# Nanobody substitutions against a Caballeronia response regulator receiver protein

The target is a response regulator receiver protein from Caballeronia.

Target sequence: MGNEHRNARAAVWTSRRVTRGTSKIRVLVVDDNVSAAQALATYLSLEGMECEAAFGGHAAVSVATEFRPHVILMDISMPDCDGYQAALALRGDARTKEVAIVAFTAFDEAELRQHVVDHEFDAYCQKGQAPSRLATLVTLFAH

Starting nanobody, numbered sequentially: EVQLVESGGGLVQAGGSLRLSCVASGITIEDDVMAWYRQPPGNERDWVATISGGNLNYADSVKGRFTVSRDNAKNTLYLQMNSLEPEDTATYYCWDLFEDIWGQGTLVTVSS

Predicted structure:
Amino acid sequence: MGNEHRNARAAVWTSRRVTRGTSKIRVLVVDDNVSAAQALATYLSLEGMECEAAFGGHAAVSVATEFRPHVILMDISMPDCDGYQAALALRGDARTKEVAIVAFTAFDEAELRQHVVDHEFDAYCQKGQAPSRLATLVTLFAH
Amino acid sequence: EVQLVESGGGLVQAGGSLRLSCVASGITIEDDVMAWYRQPPGNERDWVATISGGNLNYADSVKGRFTVSRDNAKNTLYLQMNSLEPEDTATYYCWDLFEDIWGQGTLVTVSS
Repeated sequence: MGNEHRNARAAVWTSRRVTRGTSKIRVLVVDDNVSAAQALATYLSLEGMECEAAFGGHAAVSVATEFRPHVILMDISMPDCDGYQAALALRGDARTKEVAIVAFTAFDEAELRQHVVDHEFDAYCQKGQAPSRLATLVTLFAH
Repeated sequence: EVQLVESGGGLVQAGGSLRLSCVASGITIEDDVMAWYRQPPGNERDWVATISGGNLNYADSVKGRFTVSRDNAKNTLYLQMNSLEPEDTATYYCWDLFEDIWGQGTLVTVSS
């Protein structure tokens, strides 16, 4: 199990790889906090990714079918449609079921794992870390 | 100072085996997300394997031939490479996610 002081901040749960060919990595940032989602999307764009932001779980599902992200950075605690519900919806749709989904949340890993049963998420990254770690984690999933 | 130092590379014939080591200092690697990458001559650095807690993940090209492991007491990450092929020729790097730091690499040459 993880070193709580080091690994509780990020973990990789699956071997999923999403093929992007020669295109930029497309990342969808999902957070009901508009300013936070936009700031992270801007940062990742400056790192060479193609980014969109969605401001809730329902929006995440809608935007994902059009934008066709390689990786979704999904906040968990959102009103109306939380990250668990959004991830389940994405996995149930043939257009989005193979997208890499990273839980990006203030929750610690142990709390998150209690609610995950079916590989809804491929990885976990706790909020509050240097954004470069999240960018590097994204590149693990999008080849 | 945080450092990762790879070793164990060398020249080996196709079908052979090598074990690479990555010794970490300045951090404790227990349960960190760590990975091996490789850079074939004249090519970009490619992902090989990741270890995250008890989860081990491999690129399709190395599945069944390579095994990643970690010895927490020695603060060392390993890559056991079996059934080596000439296409495995590359400089191999270990990487730590939390510190975003790379080793200097160790060269593996597989001759046919």

All structures and binding effects here are computed, not measured, and may be mistaken.

## Mutant 1: E to H at position 30, D to H at position 32

What happens when histidines replace two acidic residues in the nanobody's CDR1?

Result: The pair is predicted to destabilize the complex. E30 has no lasting target contact and D32 only grazes target R6, yet the mutant cannot be placed reliably. Those sparse contacts do not explain the loss. The starting nanobody remains the working design.

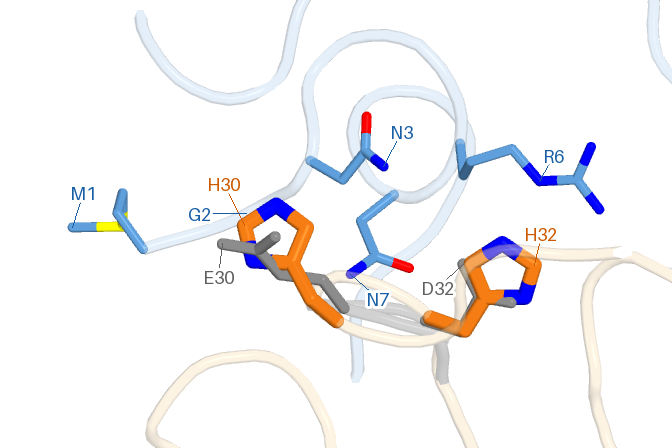
Histidines at 30 and 32, overlaid on the earlier pose near target N3, R6 and N7, with old side chains gray, new ones orange and target residues blue. Here and below, any dashes link polar atoms that lie close in one sampled model; the description keeps to bonds found in a majority of the models.

## Mutant 2: E to G at position 30, D to V at 32, S to T at 52, F to Y at 98

How does the nanobody fare with substitutions in all three CDRs?

Result: Predicted binding diminishes, and no dependable pose emerges. In the working design, S52 lies against target V12 and hydrogen-bonds to its backbone, while F98 contacts target R6, A10 and R133. An added methyl or hydroxyl might disturb either site, but the four substitutions cannot be separated. None is kept.

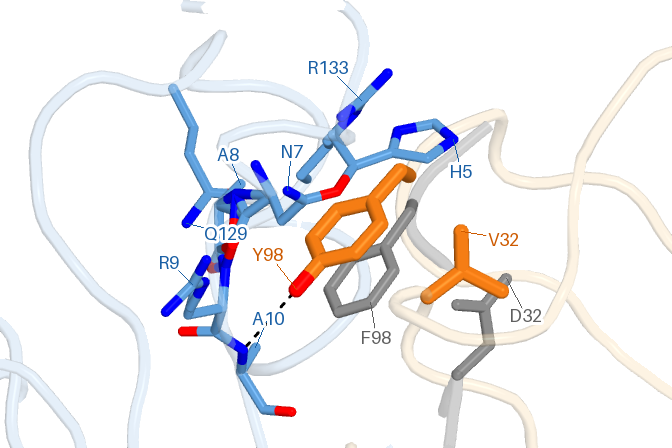
F to Y at 98 and D to V at 32, near target N7, A10 and R133.

## Mutant 3: F to D at position 98

What follows when a small acid replaces an aromatic ring in CDR3?

Result: This substitution is predicted to stabilize the complex. D98 gives up the ring's contacts with target R6 and A10 but stays against R133, and neighboring nanobody L97 now reaches target L140. A negative side chain plausibly suits these arginine-rich surroundings better than phenylalanine. This mutant becomes the working design.

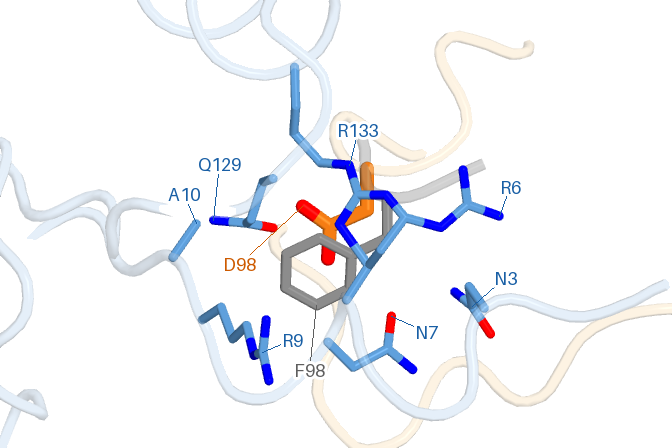
F to D at 98, beside target R6, A10 and R133.

## Mutant 4: E to K at position 30, D to L at position 32

What is the effect of trading two CDR1 acids for a base and a hydrophobic residue?

Result: The mutant is predicted to diminish binding. Neither position holds a steady target contact before or after. Elsewhere, nanobody D100 gains a hydrogen bond to target T136, but W95 and L97 both lose target L140. That lost hydrophobic contact may outweigh the new bond, and the pair is dropped.

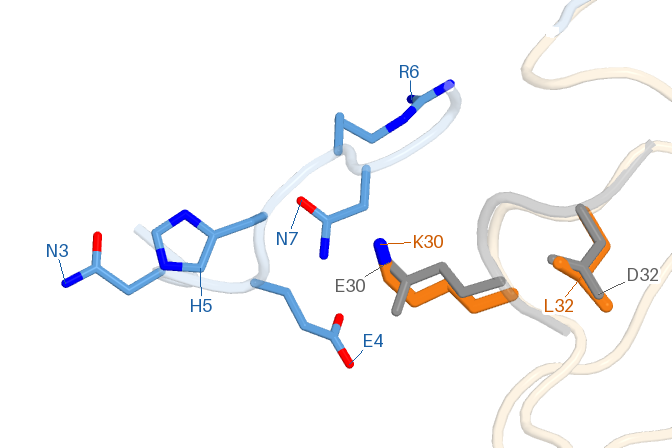
E to K at 30 and D to L at 32, near target E4, R6 and N7.

## Mutant 5: I to Y at position 27, L to Q at position 97

How do a CDR1 tyrosine and a CDR3 glutamine affect the complex?

Result: They are predicted to destabilize it greatly, leaving no reliable pose. I27 has no stable target contact, whereas L97 rests on T136, L137 and L140 of a target helix. A polar amide probably suits that largely hydrophobic patch poorly, though tyrosine may contribute. The working design stands.

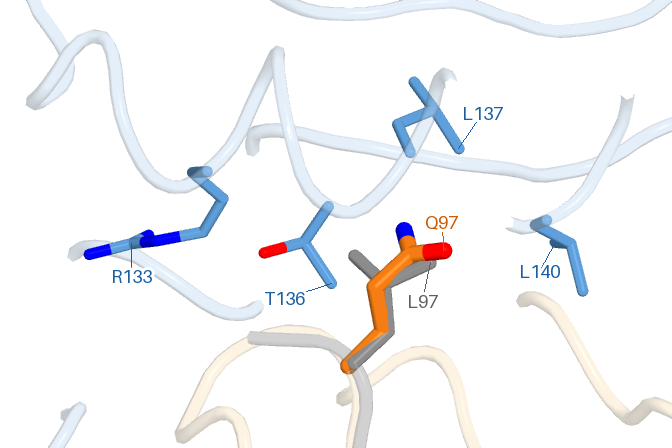
L to Q at 97, overlaid on the earlier pose by target T136, L137 and L140.

## Mutant 6: I to E at position 27, L to S at position 97

What about an acid and a small polar residue at the same positions?

Result: Predicted binding diminishes sharply, again without a trustworthy pose. Serine is too short to cover the helix as L97 does, which is a likely cause. Replacing I27 might also unsettle CDR1. Both substitutions are discarded.

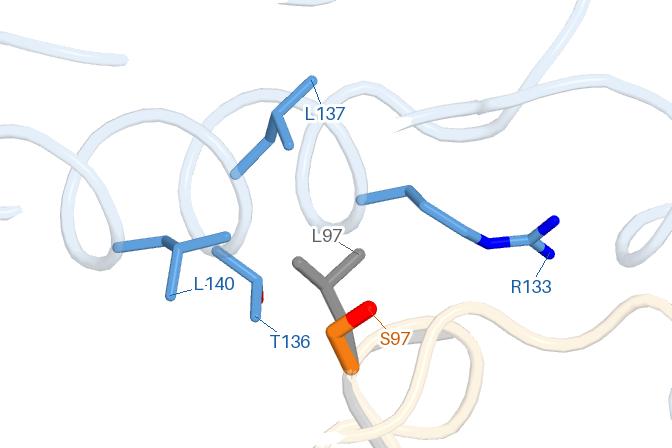
L to S at 97, overlaid on the earlier pose by target T136, L137 and L140.

## Mutant 7: D to L at position 32

What does this CDR1 leucine do alone?

Result: It is predicted to destabilize the complex. Neither D32 nor L32 engages the target steadily, but nanobody W95 and L97 lose target L140, as in mutant 4. The effect seems indirect, perhaps a shift in how CDR3 sits. The working design keeps D32.

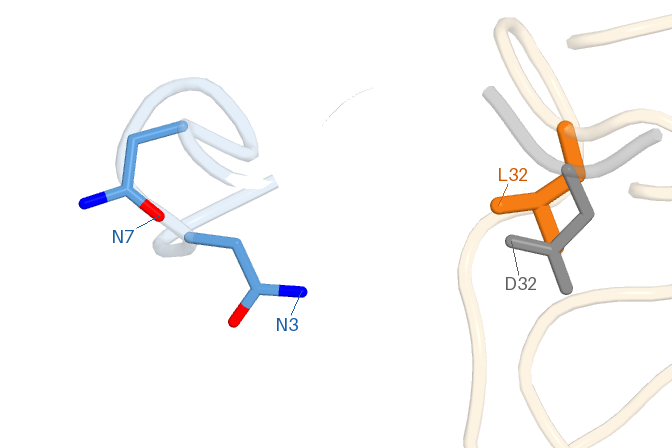
D to L at 32, near target N3 and N7.

## Mutant 8: T to N at position 28, D to E at 31, D to L at 96, L to P at 97

How do two conservative CDR1 substitutions combine with leucine and proline in CDR3?

Result: The set is predicted to diminish binding severely, and its placement is uncertain. Of the original residues, only L97 has lasting target contacts. Proline removes its reach and constrains the backbone, although the other substitutions may share responsibility. None carries forward.

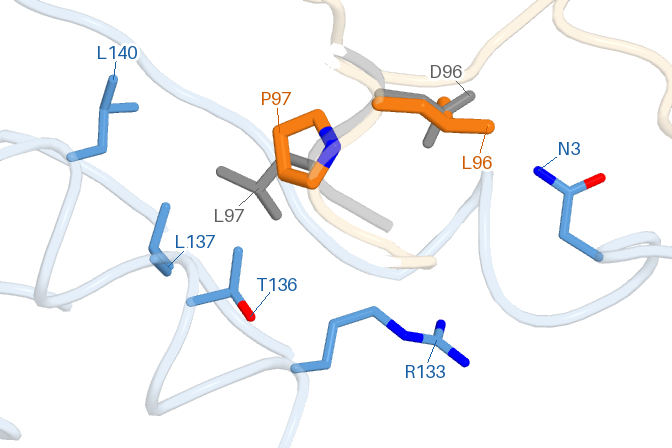
L to P at 97 and D to L at 96, overlaid on the earlier pose near target R133, T136 and L140.

## Mutant 9: D to T at position 31, D to S at 96, L to V at 97, D to S at 98

What happens when three acids become neutral and a leucine shortens?

Result: The complex is predicted to be destabilized. The nanobody adopts a different pose, with V97 and S98 making backbone hydrogen bonds to target R133. V97 touches R133 and T136 but misses L137 and L140, while positions 31 and 96 remain unengaged. Reduced hydrophobic reach and lost charge could both matter. The working design is unchanged.

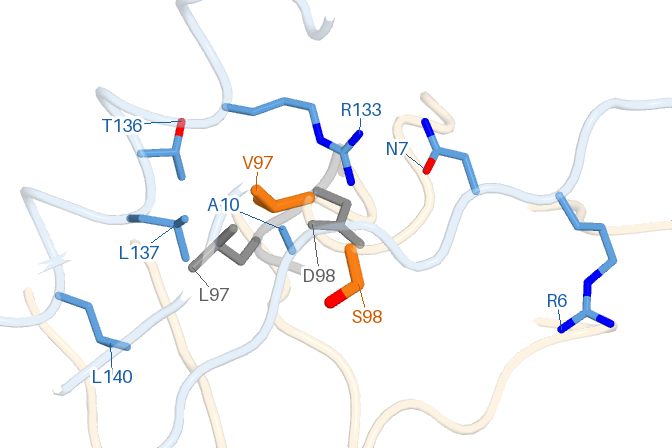
L to V at 97 and D to S at 98, near target R133, T136 and L137.

## Mutant 10: T to S at position 28, D to L at 32, E to D at 99, D to H at 100

How does L32 fare alongside a CDR1 serine and two CDR3 substitutions?

Result: The combination is predicted to boost binding greatly. L32 brushes target R133, while S28, D99 and H100 have no steady contacts, so D100's contact with target T136 is gone. Nanobody L97 gains R133 and loses L140. D98 no longer lies closely against R133, though the two form a salt bridge.

These shifts do not readily explain so large a gain. Since L32 alone was unfavorable, its effect may depend on its companions. All four substitutions enter the working design.

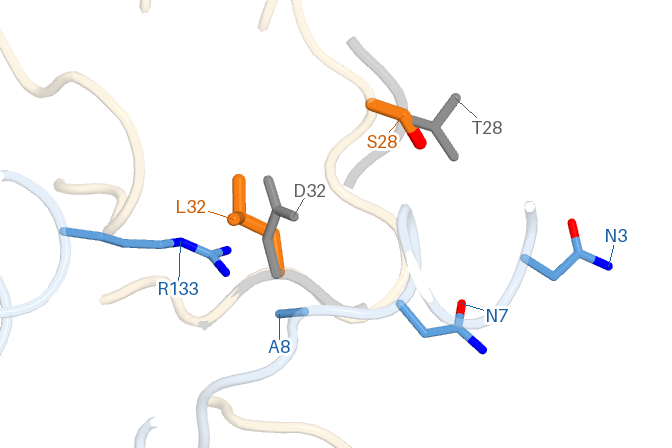
D to L at 32 and T to S at 28, near target N7, A8 and R133.

## Mutant 11: T to F at position 50, N to S at 57, Y to T at 58, D to E at 98

What comes of reshaping CDR2 while lengthening a CDR3 acid?

Result: A large destabilization is predicted, with no credible pose. In the working design, T50 contacts target V12, N57 lies along T14 and S15 and hydrogen-bonds to the S15 backbone, and Y58 skims S15. Phenylalanine may crowd V12, or glutamate may misalign the salt bridge to R133. The set is dropped.

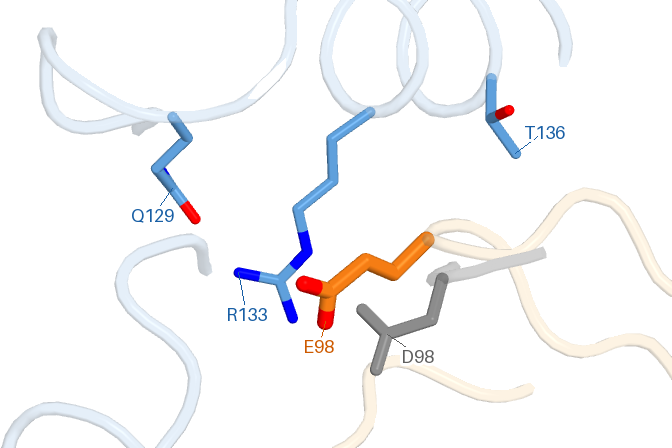
D to E at 98, overlaid on the earlier pose near target Q129, R133 and T136.

## Mutant 12: D to L at position 31, L to P at position 56

How does the complex respond to a CDR1 leucine and a CDR2 proline?

Result: Binding is predicted to diminish steeply, and the pose becomes unreliable. D31 now sits against target N7, a polar neighbor that may suit leucine poorly. L56 has no steady contact, but proline could distort the backbone between the hydrogen-bonding N55 and N57. Neither substitution is retained.

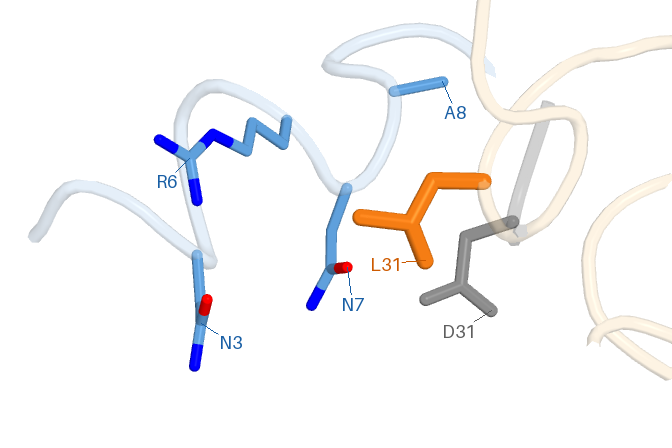
D to L at 31, overlaid on the earlier pose near target R6, N7 and A8.

## Mutant 13: S to T at position 28, V to D at 33, S to I at 52, N to T at 57

What do an acid and three branched side chains do across CDR1 and CDR2?

Result: They are predicted to destabilize the complex strongly, and no convincing pose remains. S28 is unengaged, but V33 covers target A11 and V12, where a charge seems ill suited. Isoleucine removes the S52 hydroxyl beside V12, and threonine may not reproduce N57's bond to target S15. No single cause is isolated, and the working design stays.

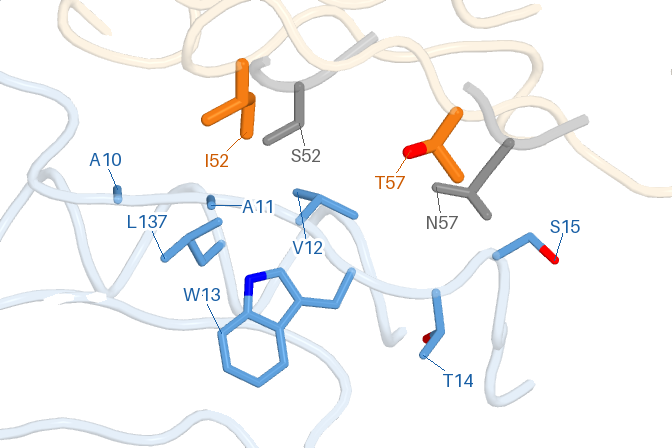
N to T at 57 and S to I at 52, beside target V12, T14 and S15.

## Mutant 14: D to S at position 96

What is the effect of removing this CDR3 charge alone?

Result: Predicted binding diminishes drastically, with no reliable placement. D96 only grazes target T136, so direct contact hardly explains this. It may help shape CDR3, although mutant 9 found a different pose with S96 in another background. D96 stays.

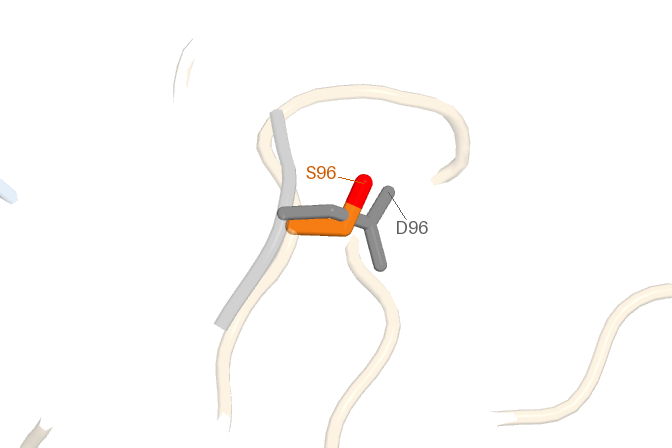
D to S at 96, with no target residue close enough to be drawn.

## Mutant 15: N to Y at position 55

What happens when an aromatic ring replaces a CDR2 amide?

Result: The substitution is predicted to destabilize the complex heavily, leaving the pose unresolved. N55 hydrogen-bonds to the backbone of target V12, and the much larger tyrosine probably cannot keep that geometry. N55 is retained.

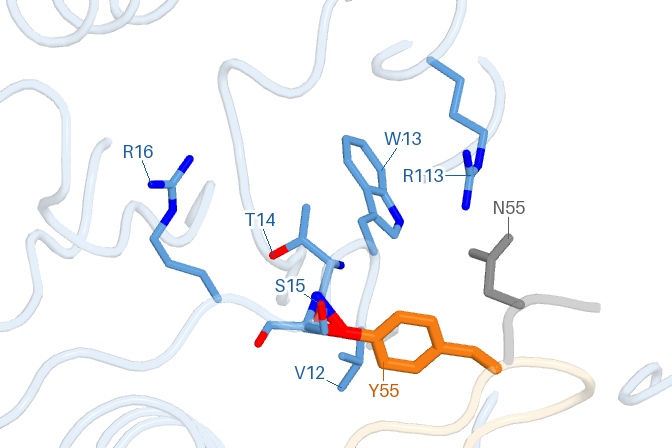
N to Y at 55, near target V12, W13 and T14.

## Mutant 16: D to N at position 31, N to L at position 57

How do a CDR1 amide and a CDR2 leucine work together?

Result: The pair is predicted to boost binding. N31 keeps target N7 and adds A8, while nanobody E30 gains contact with target E4. L57 gives up S15 and its backbone hydrogen bond, keeps T14, and reaches V12 and W13. Hydrophobic contact may more than repay the lost bond, though neither substitution is tested alone. Both join the working design.

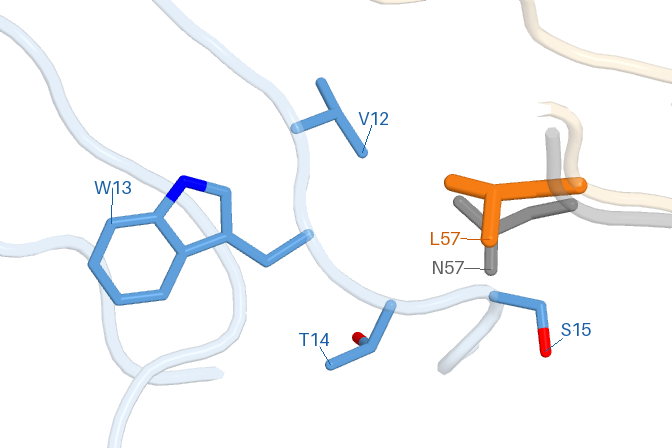
N to L at 57, beside target V12, W13, T14 and S15.

## The final design

Mutant 16 is the best design overall, predicted to bind far more strongly than the start, with a confidently modelled interface. It carries S28, N31, L32, L57, D98, D99 and H100.

Final sequence: EVQLVESGGGLVQAGGSLRLSCVASGISIENLVMAWYRQPPGNERDWVATISGGNLLYADSVKGRFTVSRDNAKNTLYLQMNSLEPEDTATYYCWDLDDHIWGQGTLVTVSS

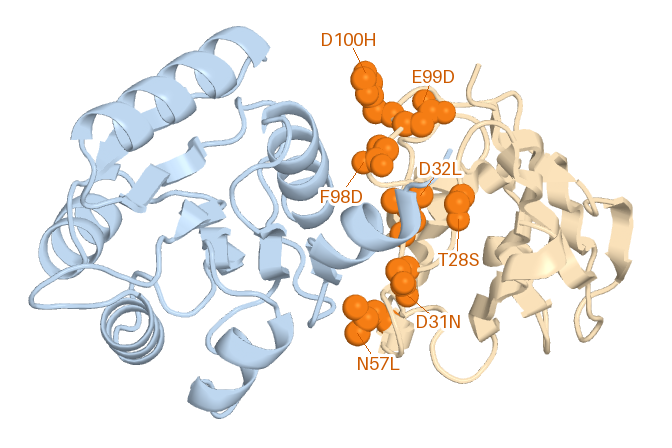
The final complex, with the target pale blue, the nanobody pale orange and side chains that differ from the start as orange spheres.

## What this target wants from a binder

The predictions favor close coverage of the target strand around V12. Nanobody V33, T50 and L57 supply nonpolar contact, while the small polar S52 and N55 hydrogen-bond to its backbone. Framework W47 lies against target S15 and R17 in the following loop.

On the target helix from R133 to L140, they favor hydrophobic side chains: nanobody W95, L97 and framework Y37. Beside these, an acid is preferred to phenylalanine at 98, where D98 forms salt bridges with target R6 and R133.

Around target N7, the favored CDR1 offers contact from N31 and L32, plus backbone hydrogen bonds from S28 and E30. E30 also sits near the like-charged target E4, a possible liability.

The predictions argue against tyrosine at 55, serine at 96 and L32 without its companion substitutions. Polar or shorter residues at 97, added bulk or charge facing V12, and prolines at 56 or 97 also look unfavorable, though that evidence comes only from combined substitutions.